The target is the IMS import disulfide relay-system CHCH-CHCH-like Cx9C domain-containing protein from Saccharomycetales.

Target sequence: MDQTKPGFLDQFLLEDISRHCPHQFLSFHQCMTLPQPDPNQCFQQQVDLTKCIKTSVPSFAKIQNECFGKMQAYEACLKMNKSNTKSCSHELQNLRNCAFGTIDK

Starting nanobody, numbered sequentially along the chain: EVQLVESGGGVVQPGGSLRLSCAASGFPFFFSYMYWYRQAAGIERELIARIAFDGSTYYVDSVKGRFTISRDNSENTMYLQMNSLRAEDTGLYYCAAFVLEIRRGRTYLYWGQGTLVTVSS

Modelled complex:
């Protein structure tokens, strides 16, 4: 994925979740890809995954505790520039630099 | 705030084509499971297609082979290419997203406002 694209941080976080919570993530994904109209049918899998993310995914904790302001700045920029997200490259880079210190480890 | 904005609806003749778009904001698009639903007058919404973040797809039998769902995670946008349209495809087409809210430990279903597709002879 292109590191300058708006979804790059989300991809990186997903990879960290997959690394640290593989069984919970797979179980949740398998449930969510069944043909069903009601998302609440995956409630137990959702709870299991969320518990694992909160306890075992270091990049999640760092983003929430140390990079939150940078995440808010990036999100605000995206809201203001919905048709031109490239104008938010500096905000994304600032957030990436904060988050990647956790993720690259 | 979550927003899903559909576009691309219109009036076409049978056999025609339309491409619908759903622009998403306010949530991590990559973690979402994205859906197209349609609603004909007097009928409950029906799921017509789904695409997961890994690209896996599902289609109901009535549209399989005619409709193609896709997503562009870099643009936070989902698409529905509709070919060989029939009168029974007429309806309001909704974009929907199942979003995992990690901090709250739950999945929410969010809906767009819909875009109207009319297939008329």

Nothing here is measured: all structures and effects on binding are computed predictions.

## Design 1: I102->L

The swap moves a side-chain branch in the binder's CDR3. The starting nanobody has no reliable placement on the target, so I102 has no assignable partners. The predicted strength of binding stays about the same. Placement remains uncertain, and the start remains the working design.

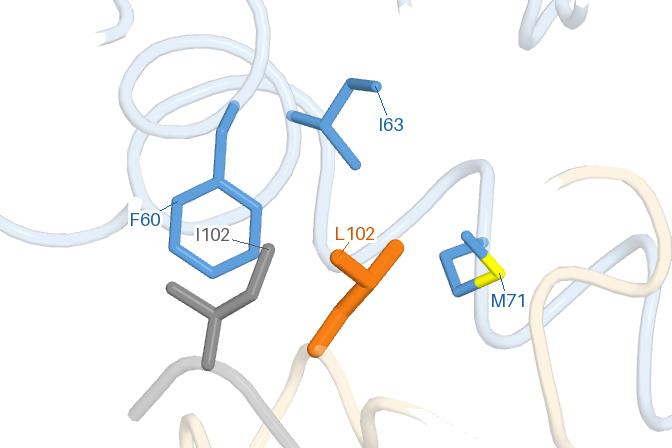
I102->L near target F60, I63 and M71, with the old side chain gray, the new one orange and target residues blue. Throughout, dashed lines are the polar contacts of just the one model drawn; the text follows the consensus of the predictions, so the two can differ.

## Design 2: A52->L + F98->M + T107->R

One swap lies in CDR2 and two in CDR3, all at residues with unknown partners. The variant loses predicted affinity. It still lacks a dependable pose, so contacts cannot explain why.

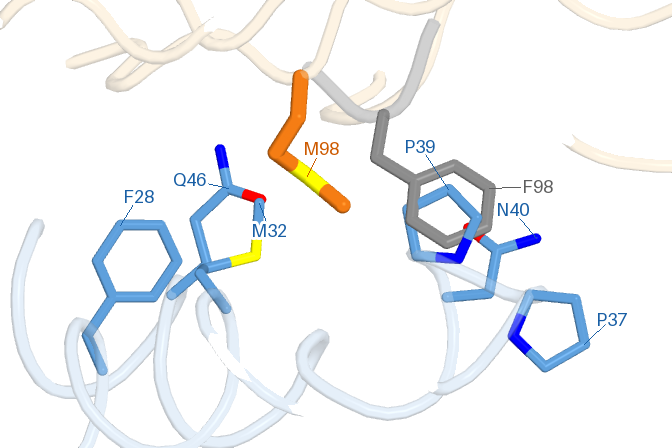
F98->M near target F28, M32, P39 and Q46.

## Design 3: Y33->P

Proline replaces a CDR1 tyrosine whose contacts are unresolved. The computed consequence for complex formation is a loss. Proline removes an aromatic ring and constrains the backbone, but without a settled pose either cause is conjecture.

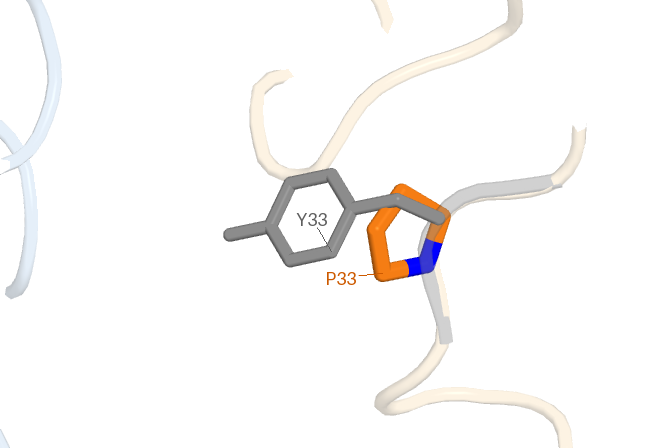
Y33->P, with no target residue close enough to draw.

## Design 4: Y33->H

The same tyrosine becomes histidine, a smaller, more polar ring. Judged against the working design, the modelled hold is looser. No clear pose emerges, but the two swaps here suggest that tyrosine's size or hydroxyl matters.

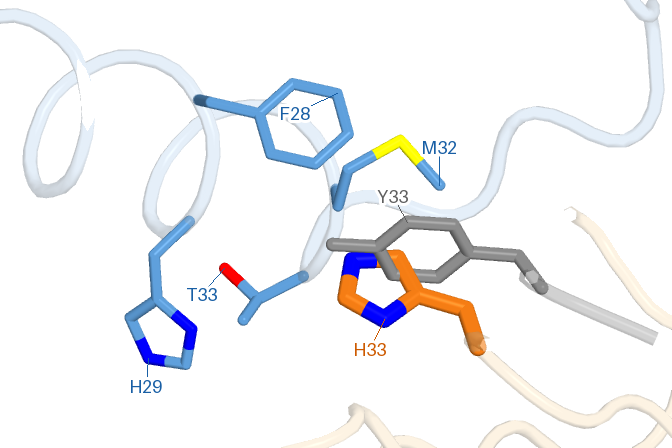
Y33->H near target F28, H29, M32 and T33.

## Design 5: P28->Y

Tyrosine replaces a CDR1 proline with no established contacts. The swap is expected to leave the nanobody binding more tightly. Y28 only grazes target D10, which explains little; releasing proline's backbone constraint may help. This becomes the working design.

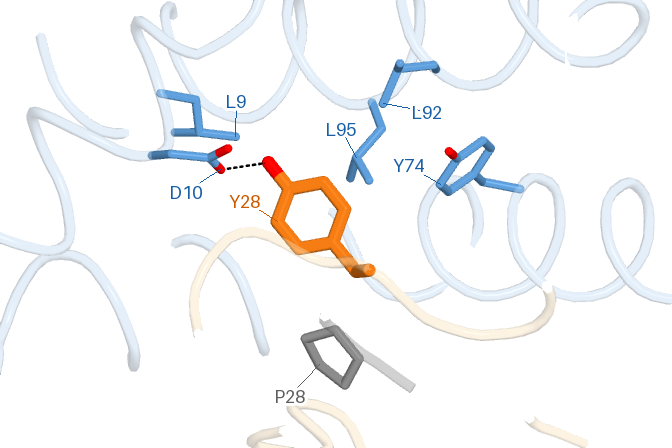
P28->Y near target L9, D10, Y74, L92 and L95.

## Design 6: R103->K

In CDR3, R103 rests against target M71 and E75, forming a salt bridge with the latter. Lysine renders the binder far more potent in predicted binding, and is carried forward.

The binder repositions: K103 meets target N65, while binder Y28 settles against target L13, F60 and M71. Since the charge is unchanged, the benefit probably comes from a pose that gives the tyrosine hydrophobic neighbours.

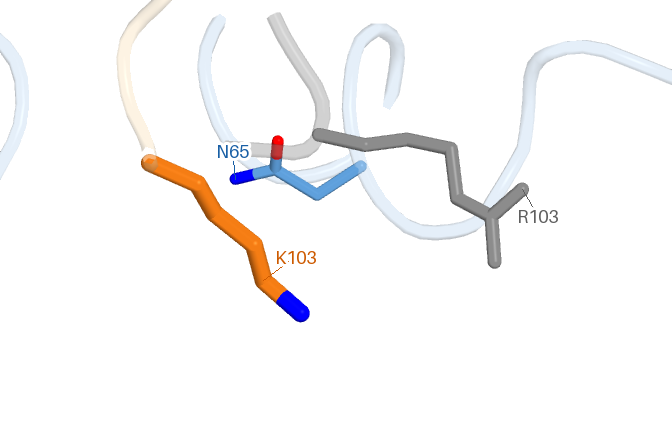
R103->K beside target N65.

## Design 7: F31->M + E101->N + L109->T

F31 in CDR1 nestles among target L13, L14, I17 and F60. In CDR3, E101 brushes target Q46, T50 and Q64, and L109 brushes target P39. Predicted binding strength shrinks sharply.

The pose moves, M31 only skims target L14, N101 has no steady partner, and T109 stays marginal. Binder Y28 loses its hydrogen bond to target D10 and its packing with L13 and F60. Disrupted CDR1 packing is a plausible cause, though this design cannot separate the swaps.

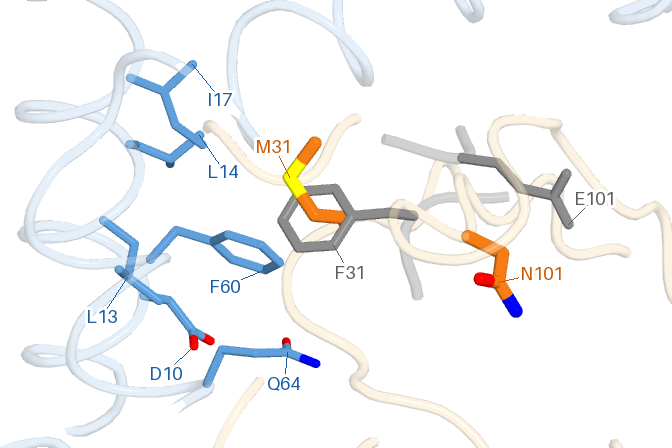
F31->M + E101->N near target L13, L14, I17, F60 and Q64.

## Design 8: Y28->T + F30->R + L100->F

Y28 hydrogen-bonds to target D10 and lies against L13, F60 and M71, while binder F30 covers target D10 and L14. In CDR3, L100 fits among target F28, Q46, L49, T50 and F60, its backbone bonded to Q64. The variant loses computed affinity.

In a shifted pose, T28 meets target Q11 and L14, R30 pairs with target E15, and F100 touches target L14, F28 and L49. The new salt bridge apparently cannot repay the packing lost around target F60.

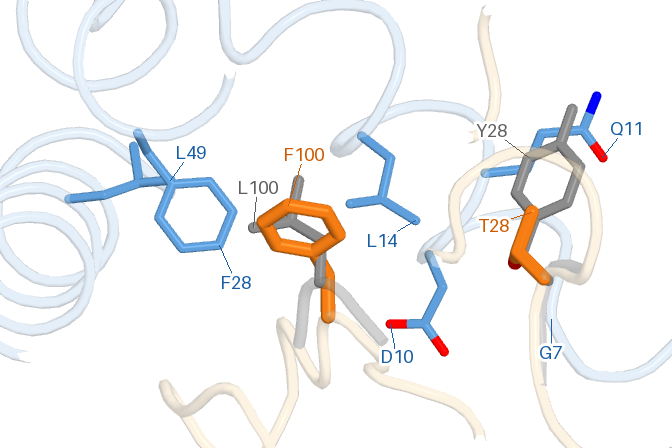
Y28->T + L100->F near target Q11, L14, F28 and L49.

## Design 9: S56->T

S56 in CDR2 lightly touches target T33, and threonine adds a methyl group. The prediction for complex formation is essentially no difference. T56 sits more snugly against target T33, and binder R50 bonds to the backbone of target M32, but these additions seem to count for little. The working design keeps serine.

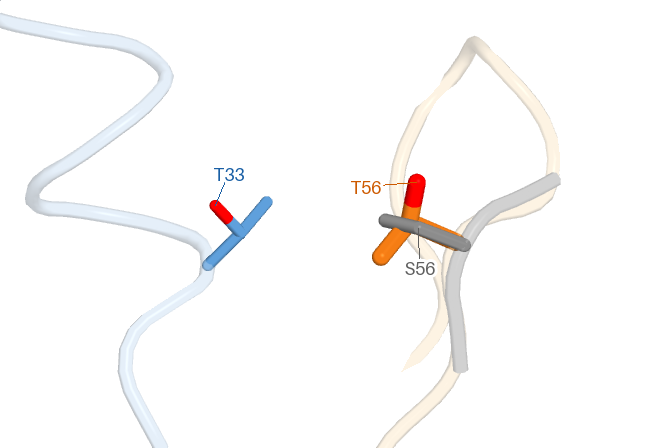
S56->T beside target T33.

## Design 10: F31->M

Methionine alone replaces the ring lying among target L13, L14, I17 and F60. Against the working design, the predicted hold is far looser.

M31 retains only target I17, the binder shifts, and its Y28 parts from target D10 and L13. A flexible chain seems a poor substitute for a broad, rigid ring on this hydrophobic patch. This swap could by itself account for the loss in design 7.

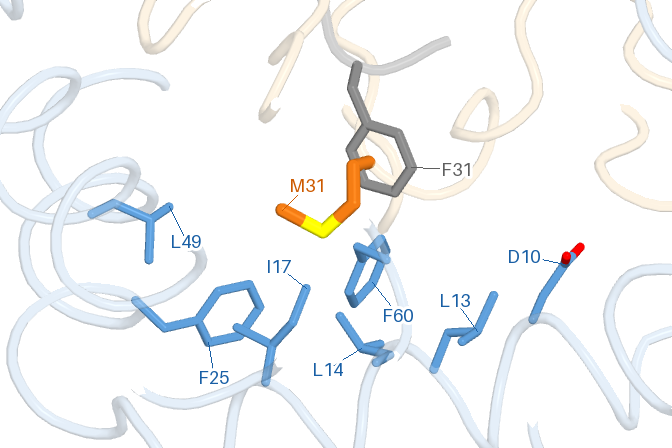
F31->M near target L13, L14, I17 and F60.

## Design 11: G26->K + S56->F + F98->Y

G26 in CDR1 skims target F68 and Q72, S56 skims target T33, and F98 presses on target F28, M32, P39 and Q46. Together, the swaps are expected to leave the nanobody binding less tightly.

Neither K26 nor F56 finds a stable partner. Y98 hydrogen-bonds to the backbone of target P37 but leaves F28 and Q46. Its hydroxyl may encourage the altered pose, which draws binder Y28 off target D10 and L13, although any of the swaps could contribute.

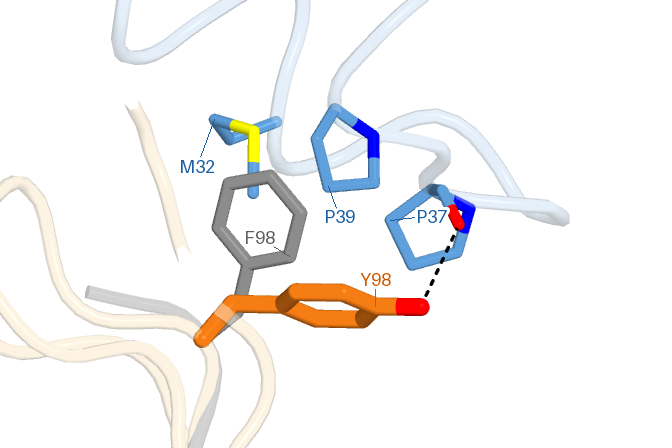
F98->Y near target M32, P37 and P39.

## Design 12: F30->L + Y33->F + E101->R

F30 covers target D10 and L14, and E101 grazes target Q46, T50 and Q64. Binder Y33 lies against target F28, H29 and M32, hydrogen-bonding to H29. The swaps render the binder far less potent in modelled binding.

L30 and F33 still pack against the target, and R101 brushes target T50, but the pose moves and binder Y28 leaves target D10 and L13. Phenylalanine cannot make the hydroxyl's bond, a possible cause that is not isolated here.

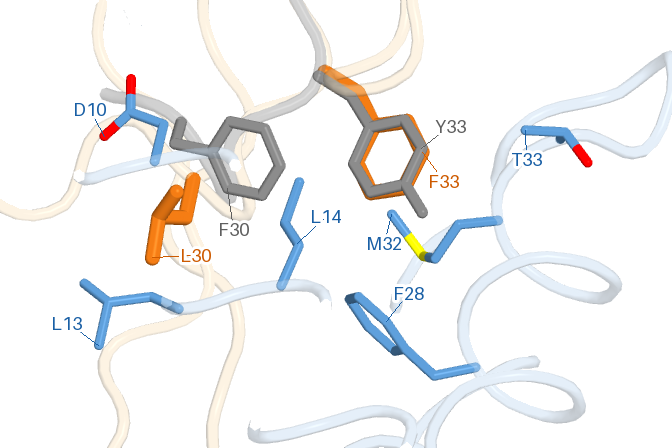
F30->L + Y33->F near target D10, L13, L14, F28, M32 and T33.

## Design 13: I102->L + K103->R + T107->I

I102 sits among target T50, I53, K54, F60 and A61. Binder K103 touches target N65, and T107 hydrogen-bonds to target Q46. For this variant, computed binding strength shrinks.

L102 keeps a backbone bond to target Q64 but moves to M71, R103 regains its salt bridge with target E75, and I107 meets target Q46 and L49. Arginine may draw CDR3 toward its earlier placement at the expense of hydrophobic packing.

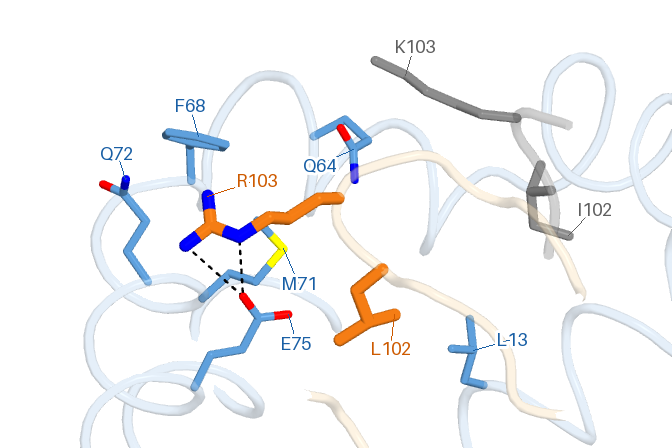
I102->L + K103->R near target Q64, M71 and E75.

## Design 14: L109->T

A smaller, polar residue replaces L109, which only grazes target P39. The variant loses a great deal of predicted affinity.

T109 grazes the same proline, so local contacts offer no explanation. The binder shifts, its K103 pairs with target E75, and its Y28 leaves target L13, F60 and M71. Leucine may support the shape of CDR3.

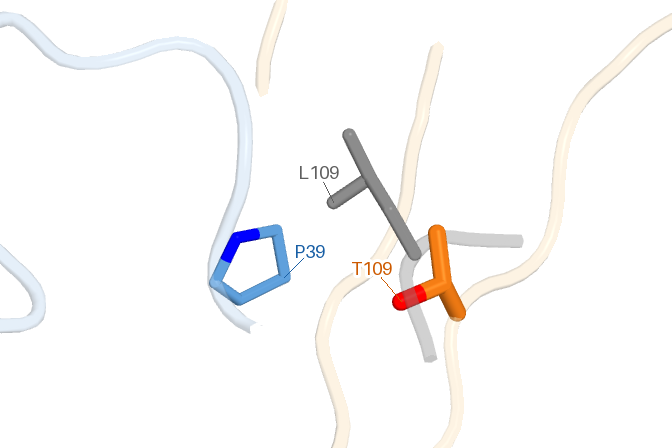
L109->T beside target P39.

## Design 15: F30->G + F98->A + E101->N

F30 covers target D10 and L14, F98 presses on target F28, M32, P39 and Q46, and E101 skims target Q46, T50 and Q64. The predicted consequence for complex formation is a large gain, and all three swaps enter the working design.

The new residues scarcely touch the target. However, binder F31 trades target L13 for F25 and F28, and binder I51 reaches target Q3. Removing bulk may let the remaining side chains seat better, though no single swap can be credited.

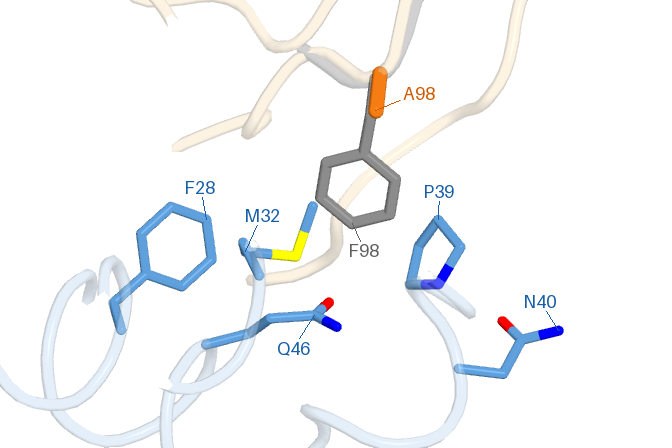
F98->A near target F28, M32, P39 and Q46.

## Design 16: L100->Y

L100 fits among target F28, Q46, L49 and T50, with a backbone hydrogen bond to Q64. Judged against the working design, the variant's computed hold is far looser.

Y100 bonds to target T50 and reaches I53, but the Q64 bond disappears, and binder Y28 loses target D10, L13 and F60. The ring is probably too large for this site and displaces the binder.

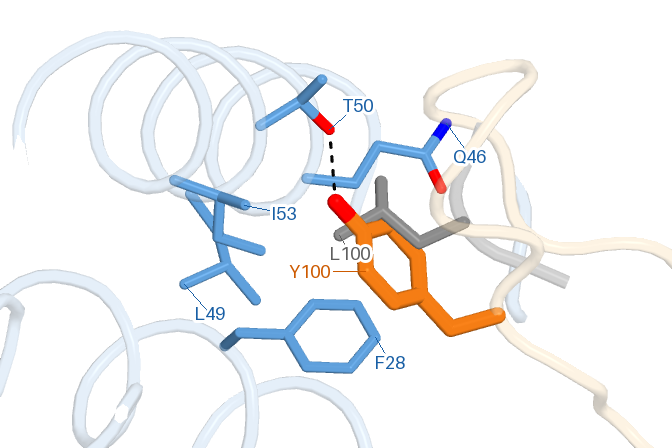
L100->Y near target F28, Q46, L49, T50 and I53.

## Design 17: Y28->P

The original proline replaces Y28, which hydrogen-bonds to target D10 and lies against L13, L14, F60 and M71. The nanobody is expected to bind much less tightly.

P28 keeps only target M71. Although binder G30 gains a backbone bond to target D10, binder I51, T57 and R71 lose target Q3. The tyrosine's ring and hydroxyl appear to anchor CDR1.

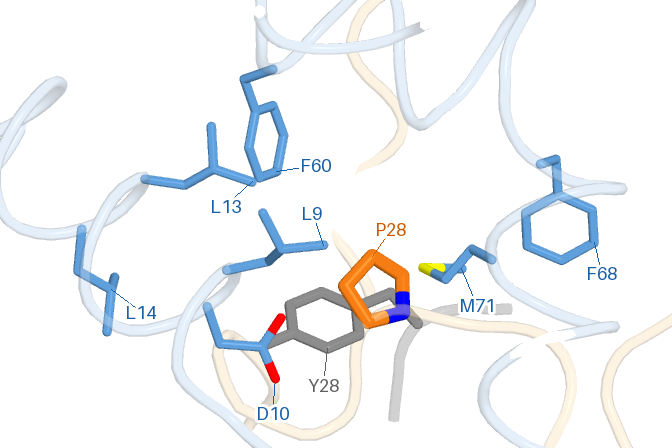
Y28->P near target D10, L13, L14, F60 and M71.

## Design 18: G55->R + L100->F + R106->S

G55 in CDR2 skims target D2, Q3 and T4. In CDR3, R106 brushes target Q46, and L100 sits among target F28, Q46, L49 and T50. The swaps render the binder far less potent in predicted binding.

R55 finds no steady partner, and S106 stays marginal. F100 meets target F28, L49 and I53 without the backbone bond to Q64, and the shifted binder's Y28 leaves target L13 and F60. The resemblance to design 16 suggests excess bulk at position 100, without clearing the other swaps.

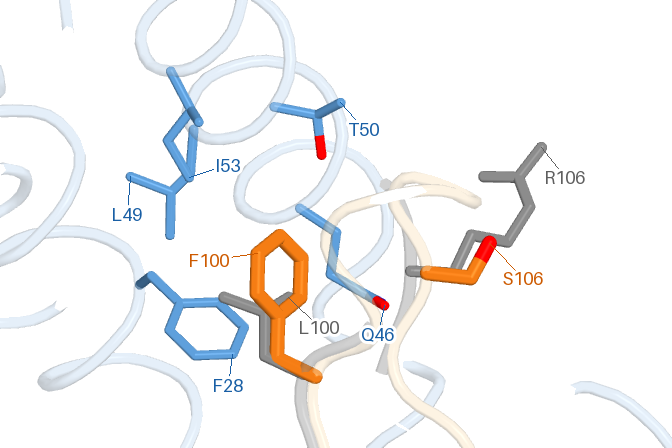
L100->F + R106->S near target F28, Q46, L49, T50 and I53.

## The final design and what the target favors

Design 15 is the best overall, with far stronger predicted binding than the start and a confidently modelled interface. It carries P28->Y + F30->G + F98->A + E101->N + R103->K.

Final sequence: EVQLVESGGGVVQPGGSLRLSCAASGFYFGFSYMYWYRQAAGIERELIARIAFDGSTYYVDSVKGRFTISRDNSENTMYLQMNSLRAEDTGLYYCAAAVLNIKRGRTYLYWGQGTLVTVSS

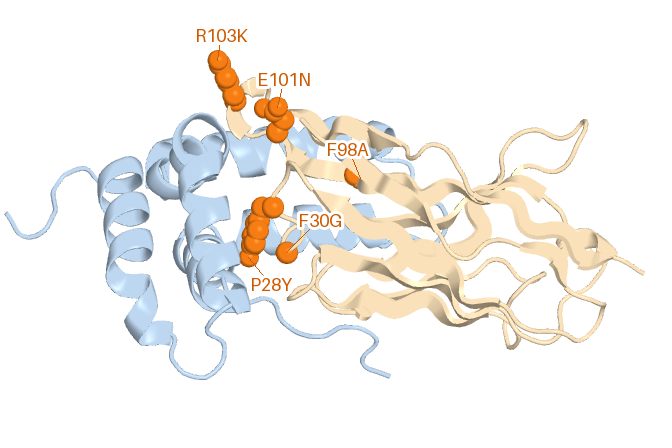
The final complex, with the target pale blue, the binder pale orange and side chains that differ from the start as orange spheres.

The predictions favor aromatic anchors in CDR1: Y28 against target L13, L14, F60 and M71 with a bond to D10; F31 among target L14, I17, F25, F28 and F60; and Y33 bonded to target H29. In CDR3 they favor aliphatic side chains, L100 by target F28 and L49 and I102 by target I53 and F60, both with backbone bonds to target Q64. Lysine is preferred to arginine at binder position 103, and leucine to threonine at 109. Small residues at 30 and 98 with asparagine at 101 are favored as a set.

Binder T107 bonds to target Q46, while CDR2 and the framework extend the interface to target H29, T33 to P37, and the N-terminal loop. Their side-chain preferences remain largely untested.

The predictions argue against rings at binder position 100, methionine at 31, proline at 28, and replacing Y33. They also discourage trading hydrophobic packing for a salt bridge to target E15 or E75: a new contact does not make up for a pose that unseats the binder's Y28.